# Designing a minibinder for an Algoriphagus leucine-rich repeat protein

The surface this binder covers, on a leucine-rich repeat-containing protein from Algoriphagus, is made of several loops and a short helical stretch. It mixes aromatic, aliphatic and charged side chains. None of these binders has been made or tested, so all structures and binding effects are computed.

Target sequence: MPFGTLRQAPNHYHMKPFLILTFFTLFFSCSTPDKGKSLFDDLVDKETVVINLIDYTLDSIPSEIGRLKKVQSLSIGNQRDTGWVAYPPLLARIEQPPFQQLPDEITELSDLKTLRLVGLDLNRLPDKFERLQKLDTLDLFFNKLTISDELEKLKKLENLTYLDIRGNKVDTADIRALKESNPHLTLRSGLE

Starting binder, with 63 residues and three helices: MDIDISSFTKEQKDLVLLLVGAIKNGDEKQFDLQASKLSKSGNHDEKVKEVIKFLRKVFKKRQ

Backbone model:
């Protein structure tokens, strides 16, 4: 399943909704990018949202993410599954991350059960991240989090059953703290 | 010449990304750990060796 398809089934069912959105944004987009229509206007009723930032030329996650009141599964990420000619092209793509922080508004999505934030170069989770009390699946693969700084937020996610922190800064003490706080957690740490 | 790893399993692709992350962060302990896991992954053994050899050269050059 490609992460990059915002409005369609992953494989080749993609042209009409994207073209319609692109047509409207081009019509209004000359020098007023926020006028008229937001990317999120068509997403506010969805329970599952996948945003591939390359498909939408986004360089940050807008605070409008907080409009997704119904979302239960949210995936935001740069490519994991295309362009698998790895060497300088993959390194160059990953070394120019578009984001380092999440907007605080993501903590307002209280119905989230699944959150995937892959390869975003995140260096911090929002202060009120523990408000996401329904989370059962959290994928933070390949970011720049110092997990010891995030432990108190992560430990308070009492419904969490799956956590992937591979590719972040992880110590063995972090792993022990997470497992002691949540003995049933399936943890992907990269140290196992 | 490029090495096409599109046929790697999801786990192998994840391990390649972790190697790239270790290169980006200068973390040799993580690089060695993830390279060991990739070398033991069982599929595409020759391509895996080639990828690890290349990425290790990249790691050393960026130190």
């Amino acid at each position: 399943m490609p992460f990059g398809t915002l409005r369609q089934a992953p494989n080749h069912y993609h042209m009409k909704p994207f073209l319609i959105l692109t047509f409207f944004t081009l019509f209004f987009s000359c020098s007023t990018p926020d006028k008229g229509k937001s990317l999120f206007d068509d997403l506010v009723d969805k329970e599952t949202v996948v945003i591939n930032l390359i498909d939408y030329t986004l360089d940050s996650i807008p605070s409008e993410i907080g409009r997704l009141k119904k979302v239960q599964s949210l995936s935001i990420g740069n490519q994991r599954d295309t362009g698998w000619v790895a060497y300088p092209p993959l390194l160059a793509r990953i070394e120019q991350p578009p984001f380092q922080q999440l907007p605080d508004e993501i903590t307002e999505l209280s119905d989230l059960k699944t959150l995937r934030l892959v390869g975003l170069d995140l260096n911090r989770l929002p202060d009120k991240f523990e408000r996401l009390q329904k989370l059962d699946t959290l994928d933070l693969f390949f970011n720049k989090l110092t997990i010891s700084d995030e432990l108190e937020k992560l430990k308070k996610l009492e419904n969490l059953t799956y956590l992937d922190i591979r590719g972040n800064k992880v110590d063995t003490a972090d792993i022990r703290a997470l497992k002691e706080s949540n003995p049933h957690l399936t943890l992907r740490s990269g140290l196992e | 010449m490029d090495i096409d790893i599109s046929s790697f399993t999801k786990e192998q692709k994840d391990l390649v990304l972790l190697l790239v992350g270790a290169i980006k962060n200068g973390d040799e302990k993580q690089f060695d750990l993830q390279a060991s896991k990739l070398s033991k992954s069982g599929n595409h053994d020759e391509k895996v060796k080639e990828v690890i050899k290349f990425l290790r050269k990249v790691f050393k050059k960026r130190q």

Each design changes the template, meaning the best binder so far. Changed residues always belong to the binder.

## Design 1

Is the I3A, D14S, Q34K variant an improvement over the template?

Prediction: No, it is a large step backward.

In the template, loop residue Ile3 rests against target Tyr87. Asp14 in helix 1 meets target Phe141 and forms a salt bridge with Arg166, while Gln34 in helix 2 hydrogen-bonds to the target's Gly190 backbone. The variant cannot be placed reliably, so its contacts are unknown and no single change can be blamed.

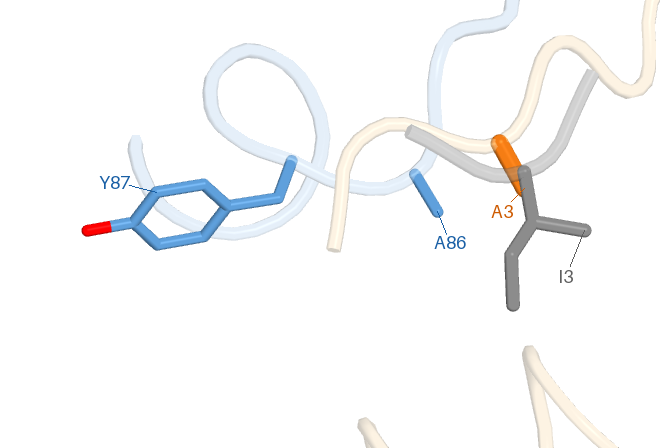
I3A beside Ala86 and Tyr87, with the old side chain gray, the new one orange and target residues blue. The close-ups each come from a single predicted structure, whose polar contacts are dashed; a bond that most other predictions lack is treated as absent in the text.

## Design 2

Are I5W, E11W and V51W likely to gain or lose affinity?

Prediction: Likely neither; affinity probably holds.

In the opening loop, Trp5 gives up Ile5's packing and backbone hydrogen bond with target Trp84. Trp51 in helix 3 newly reaches target Leu90, while position 11 in helix 1 still has no lasting partner. Gains and losses may cancel, and the template stays.

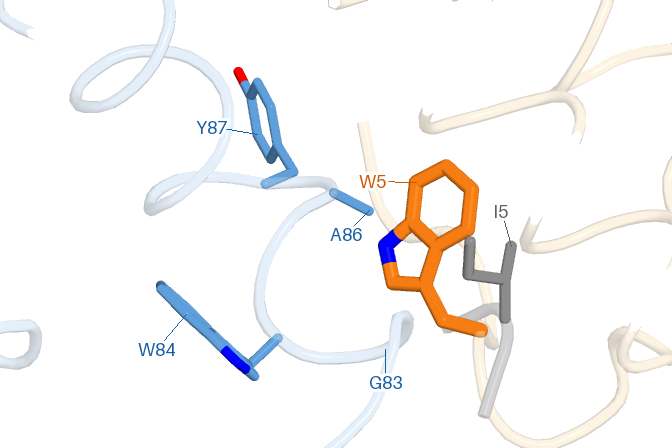
I5W near target Gly83, Trp84, Ala86 and Tyr87.

## Design 3

Could K10R, G21S and K37R boost binding?

Prediction: Yes, they likely do, and this becomes the template.

In helix 1, Arg10 gains a salt bridge to target Asp81, although it nears the like-charged Arg80. Gly21 only grazed target Phe142; Ser21 fits against it and hydrogen-bonds to the Gly167 backbone. In helix 2, Arg37 keeps the lysine's bond to the target's Glu192 backbone and adds Gly190. Any of these polar contacts could contribute.

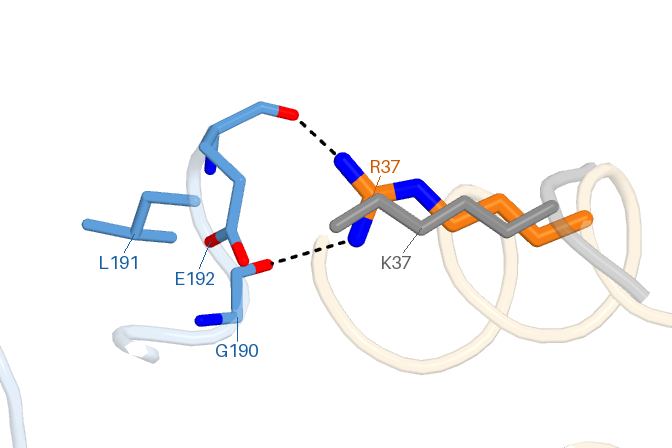
K37R beside target Gly190, Leu191 and Glu192.

## Design 4

What is the expected effect of E11M, D14Y and L33F?

Prediction: They are expected to diminish binding greatly.

Glu11 now pairs with target Arg188, and Asp14 with target Arg80 and Arg166. Neutral replacements cannot form these salt bridges. Leu33 in helix 2 only skims target Gly190 and Leu191. The variant has no trustworthy binding position, leaving the cause uncertain.

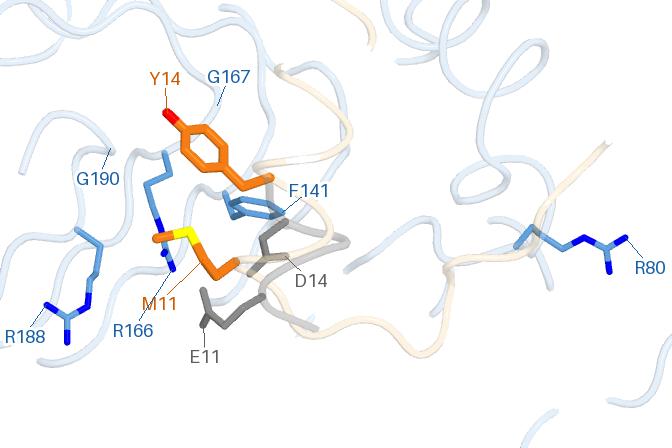
D14Y and E11M near target Arg80, Phe141, Arg166 and Arg188.

## Design 5

Does R62Y affect how the binder binds?

Prediction: It seems to; binding weakens.

At the end of helix 3, tyrosine keeps arginine's contact with target Ile94 and adds a hydrogen bond to Glu95. The contacts do not explain the loss, and Arg62 stays.

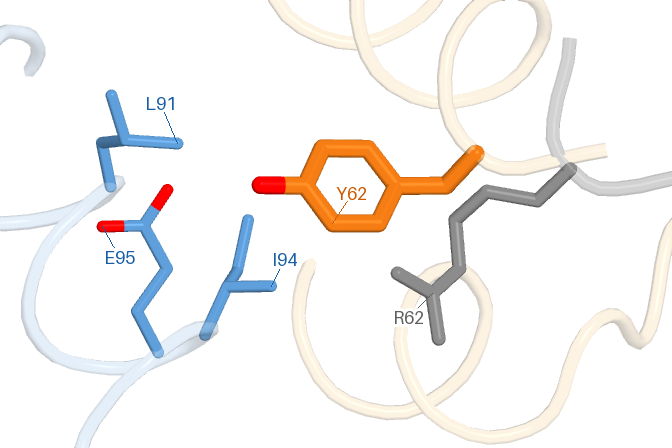
R62Y beside target Leu91, Ile94 and Glu95.

## Design 6

Is the K24Y variant an improvement over the template?

Prediction: Yes, a large one, and it becomes the template.

Lys24 in helix 1 bonds to the target's Arg93 backbone and pairs with Asp121, but sits near the positive Lys144. Tyrosine instead lies against target Ile94 and Lys144, probably replacing repulsion with nonpolar packing. The gain comes even though binder Glu11 and Asp14 lose their salt bridges to target Arg188 and Arg166.

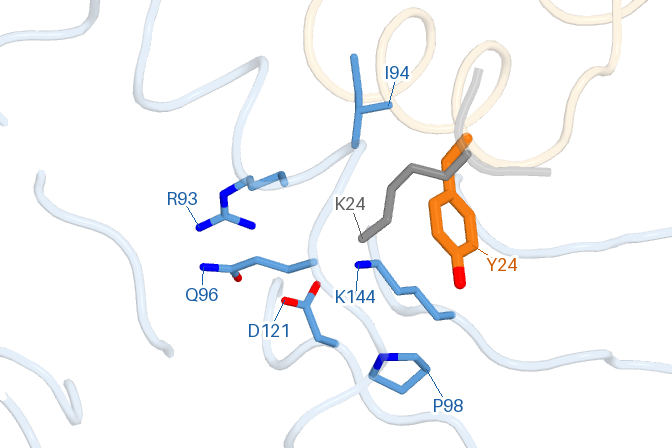
K24Y among target Arg93, Ile94, Asp121 and Lys144.

## Design 7

Is D14A likely to gain or lose affinity?

Prediction: Likely neither, so the template stays.

Asp14 leans on target Phe141, which the shorter alanine only brushes. The acidic group appears dispensable in this template.

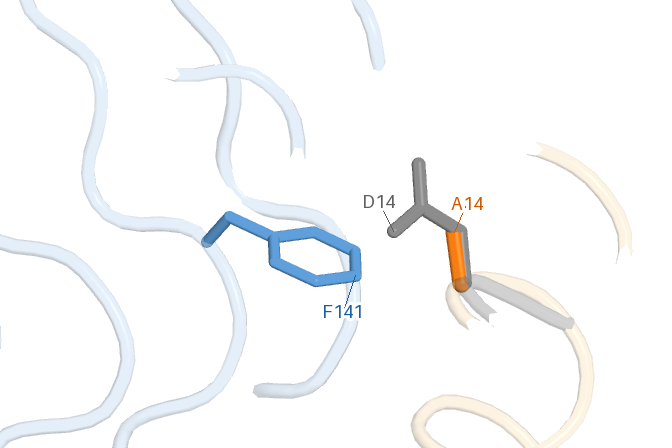
D14A beside target Phe141, with the old binder laid onto the new pose.

## Design 8

Could S21G, Y24Q and F54L boost binding?

Prediction: No, they likely reduce it sharply.

Gly21 loses serine's hydrogen bond to target Gly167 and most of its contact with Phe142. Gln24 keeps target Ile94 but not Lys144. In helix 3, Leu54 keeps target Tyr87 but not Leu91. These smaller side chains plausibly thin the interface together, despite Asp14 regaining its salt bridge to target Arg166.

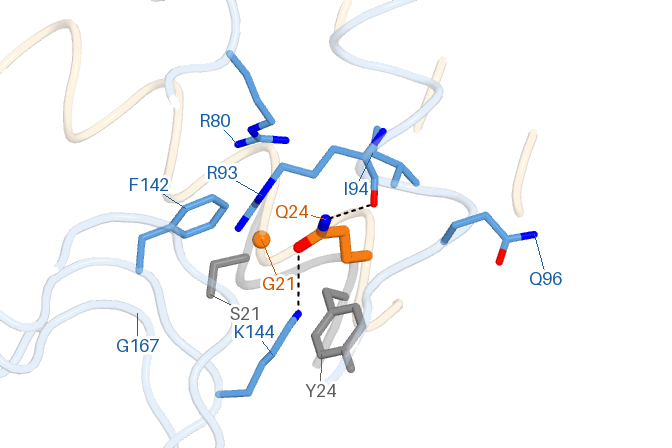
Y24Q and S21G near target Ile94, Phe142, Lys144 and Gly167.

## Design 9

What is the expected effect of D14F?

Prediction: It is expected to diminish binding.

Phenylalanine meets target Phe141 just as aspartate does, so the contacts show no clear cause. Since alanine is tolerated, bulk is a likelier problem than lost charge.

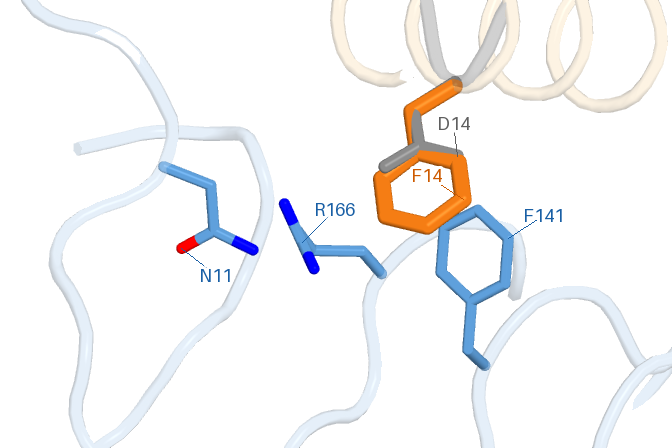
D14F near target Asn11, Phe141 and Arg166, with the old binder laid onto the new pose.

## Design 10

Do R10V, V20L and Y24L affect binding?

Prediction: They seem to; binding weakens greatly.

Val10 loses arginine's faint contact with target Trp84. In helix 1, Val20 nestles among target Leu90, Ile94 and Phe142, whereas Leu20 misses Phe142. Leu24 keeps tyrosine's partners, but binder Arg62 leaves target Ile94. Shape may matter here as well as hydrophobicity, though no change is isolated.

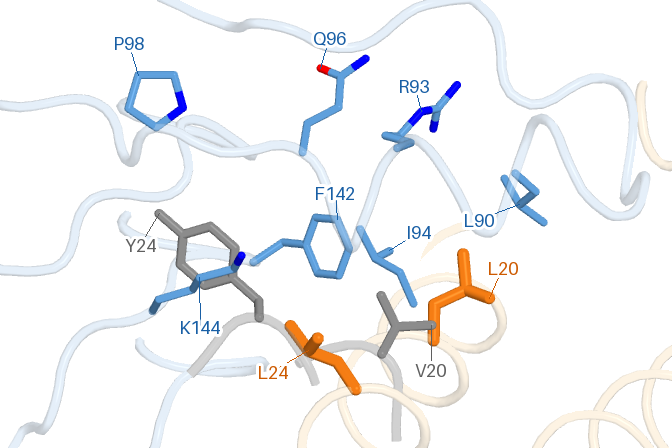
V20L and Y24L near target Leu90, Ile94, Phe142 and Lys144.

## Design 11

Is the M1F, R10E, L33Y variant an improvement over the template?

Prediction: No, it is a large step backward.

Phe1, at the chain's start, grazes target Tyr87 as methionine does. Tyr33, like leucine, only skims the loop around target Gly190. Glu10 loses the light touch on target Trp84 and reverses a charge. These small contact differences do not account for the drop.

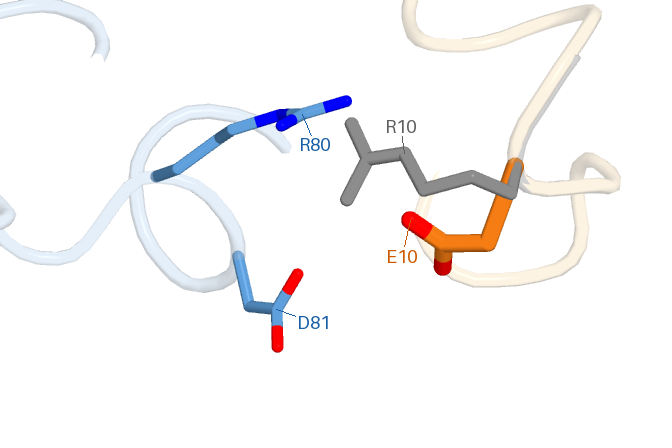
R10E near target Arg80 and Asp81, with the old binder laid onto the new pose.

## Design 12

Are K13Y, L17Y and Y24N likely to gain or lose affinity?

Prediction: They are likely to lose a great deal.

Lys13 and Leu17 in helix 1 both press against target Trp84. The tyrosines instead hydrogen-bond to target Gly83 and Gln79, respectively, and binder Ile5 also stops packing against Trp84. Asn24 hardly reaches target Ile94 and Lys144. The new hydrogen bonds apparently cannot repay the lost packing.

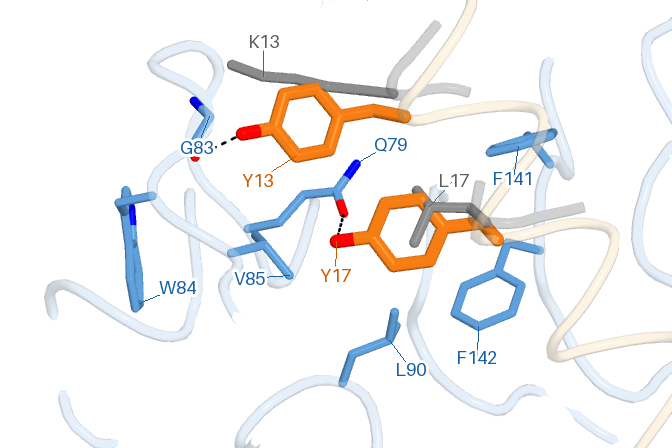
L17Y and K13Y near target Gln79, Gly83, Trp84 and Phe142.

## Design 13

Could M1P, K13R and L18F boost binding?

Prediction: No, they likely reduce it sharply.

Pro1 loses a faint contact with target Tyr87, and Arg13 leaves target Trp84. Leu18 in helix 1 touches target Phe141 and Arg166; Phe18 trades Phe141 for Gly167 and Gly190. The binder shifts, and its Leu17 also parts from Trp84. Disturbed packing along helix 1 is a plausible cause.

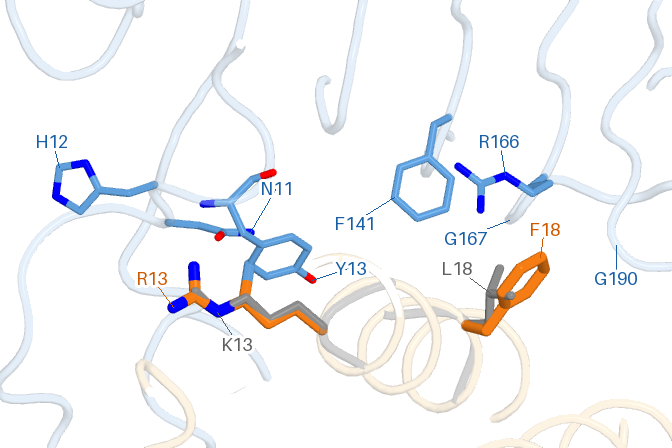
L18F and K13R near target Phe141, Arg166, Gly167 and Gly190, with the old binder laid onto the new pose.

## Design 14

What is the expected effect of I3V?

Prediction: Essentially no effect is expected, so the template stays.

Valine preserves this loop position's backbone hydrogen bond with target Ala86. That bond uses no side-chain atoms, which may explain the tolerance.

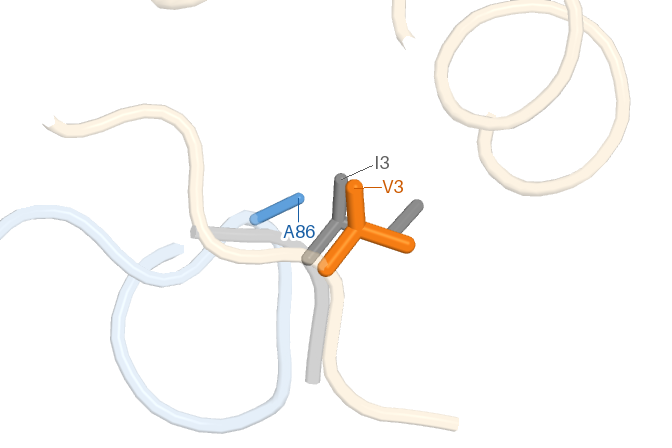
I3V beside target Ala86.

## Design 15

Do D4R, H44D and L55Y affect binding?

Prediction: They seem to; binding improves, and this becomes the template.

In the opening loop, Arg4 settles against target Val85, which aspartate only brushed. Loop position 44 has no persistent target contact either way. In helix 3, Leu55 had no partner, but Tyr55 touches target Ala86 and hydrogen-bonds to its backbone. Binder Leu17 also gains target Leu90. Tyrosine's reach and hydroxyl seem well suited here, although its share is not isolated.

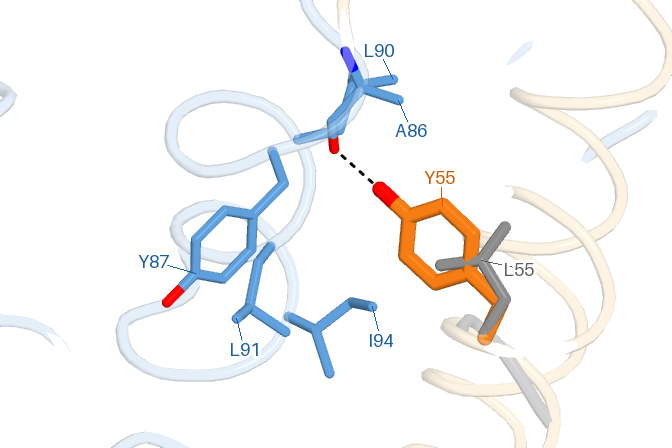
L55Y near target Ala86, Tyr87 and Leu90, with the old binder laid onto the new pose.

## Design 16

Is the R4N variant an improvement over the template?

Prediction: No, it is on par, and Arg4 stays.

Asparagine exchanges arginine's packing against target Val85 for light contacts with Gly83, Trp84 and Val85, while binder Tyr55 gains target Ile94. Position 4 apparently needs no positive charge.

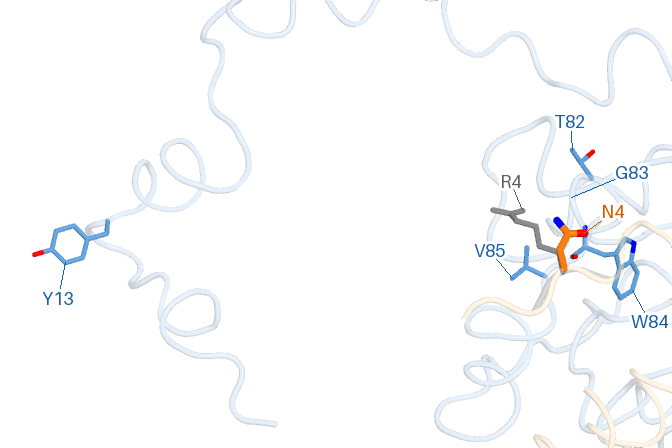
R4N near target Gly83, Trp84 and Val85.

## What the predictions favor

Design 15 is the best overall, with far stronger predicted binding than the start and a confidently modelled interface. It carries D4R, K10R, G21S, K24Y, K37R, H44D and L55Y.

Final binder: MDIRISSFTREQKDLVLLLVSAIYNGDEKQFDLQASRLSKSGNDDEKVKEVIKFYRKVFKKRQ

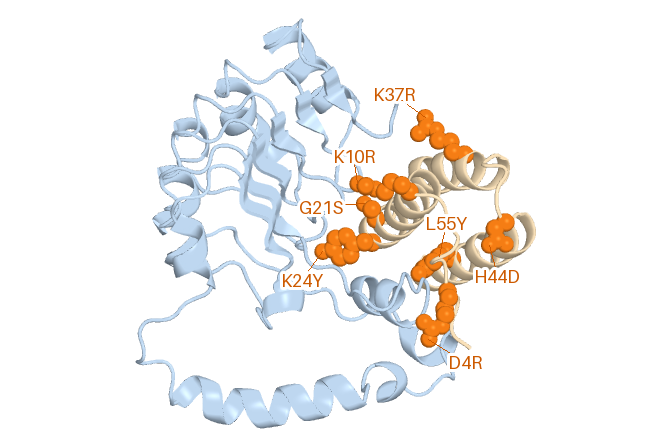
The final complex, with the target pale blue, the binder pale orange and side chains that differ from the start as orange spheres.

The predictions favor a nonpolar core along helix 1: binder Leu17, Leu18 and Val20, supported by Lys13, cover target Trp84, Leu90, Ile94, Phe141 and Phe142. The clearest preference is tyrosine over lysine at binder position 24, beside target Lys144.

Around this core, the favored designs hydrogen-bond to the target's backbone. Binder Ile3 and Ile5 use their own backbone along target Trp84 to Tyr87. Small, polar Ser21 meets target Gly167, while the longer Gln34, Arg37 and Tyr55 reach target Gly190, Glu192 and Ala86. Binder Phe54 adds aromatic packing against target Tyr87.

Binder position 4 accepts arginine or asparagine, position 3 isoleucine or valine, and position 14 aspartate or alanine. The predictions argue against phenylalanine at 14 and tyrosine at 62. On the weaker evidence of combined changes, they also disfavor shrinking Tyr24, enlarging Leu17, Leu18 or Val20, and giving up packing against target Trp84 for new hydrogen bonds.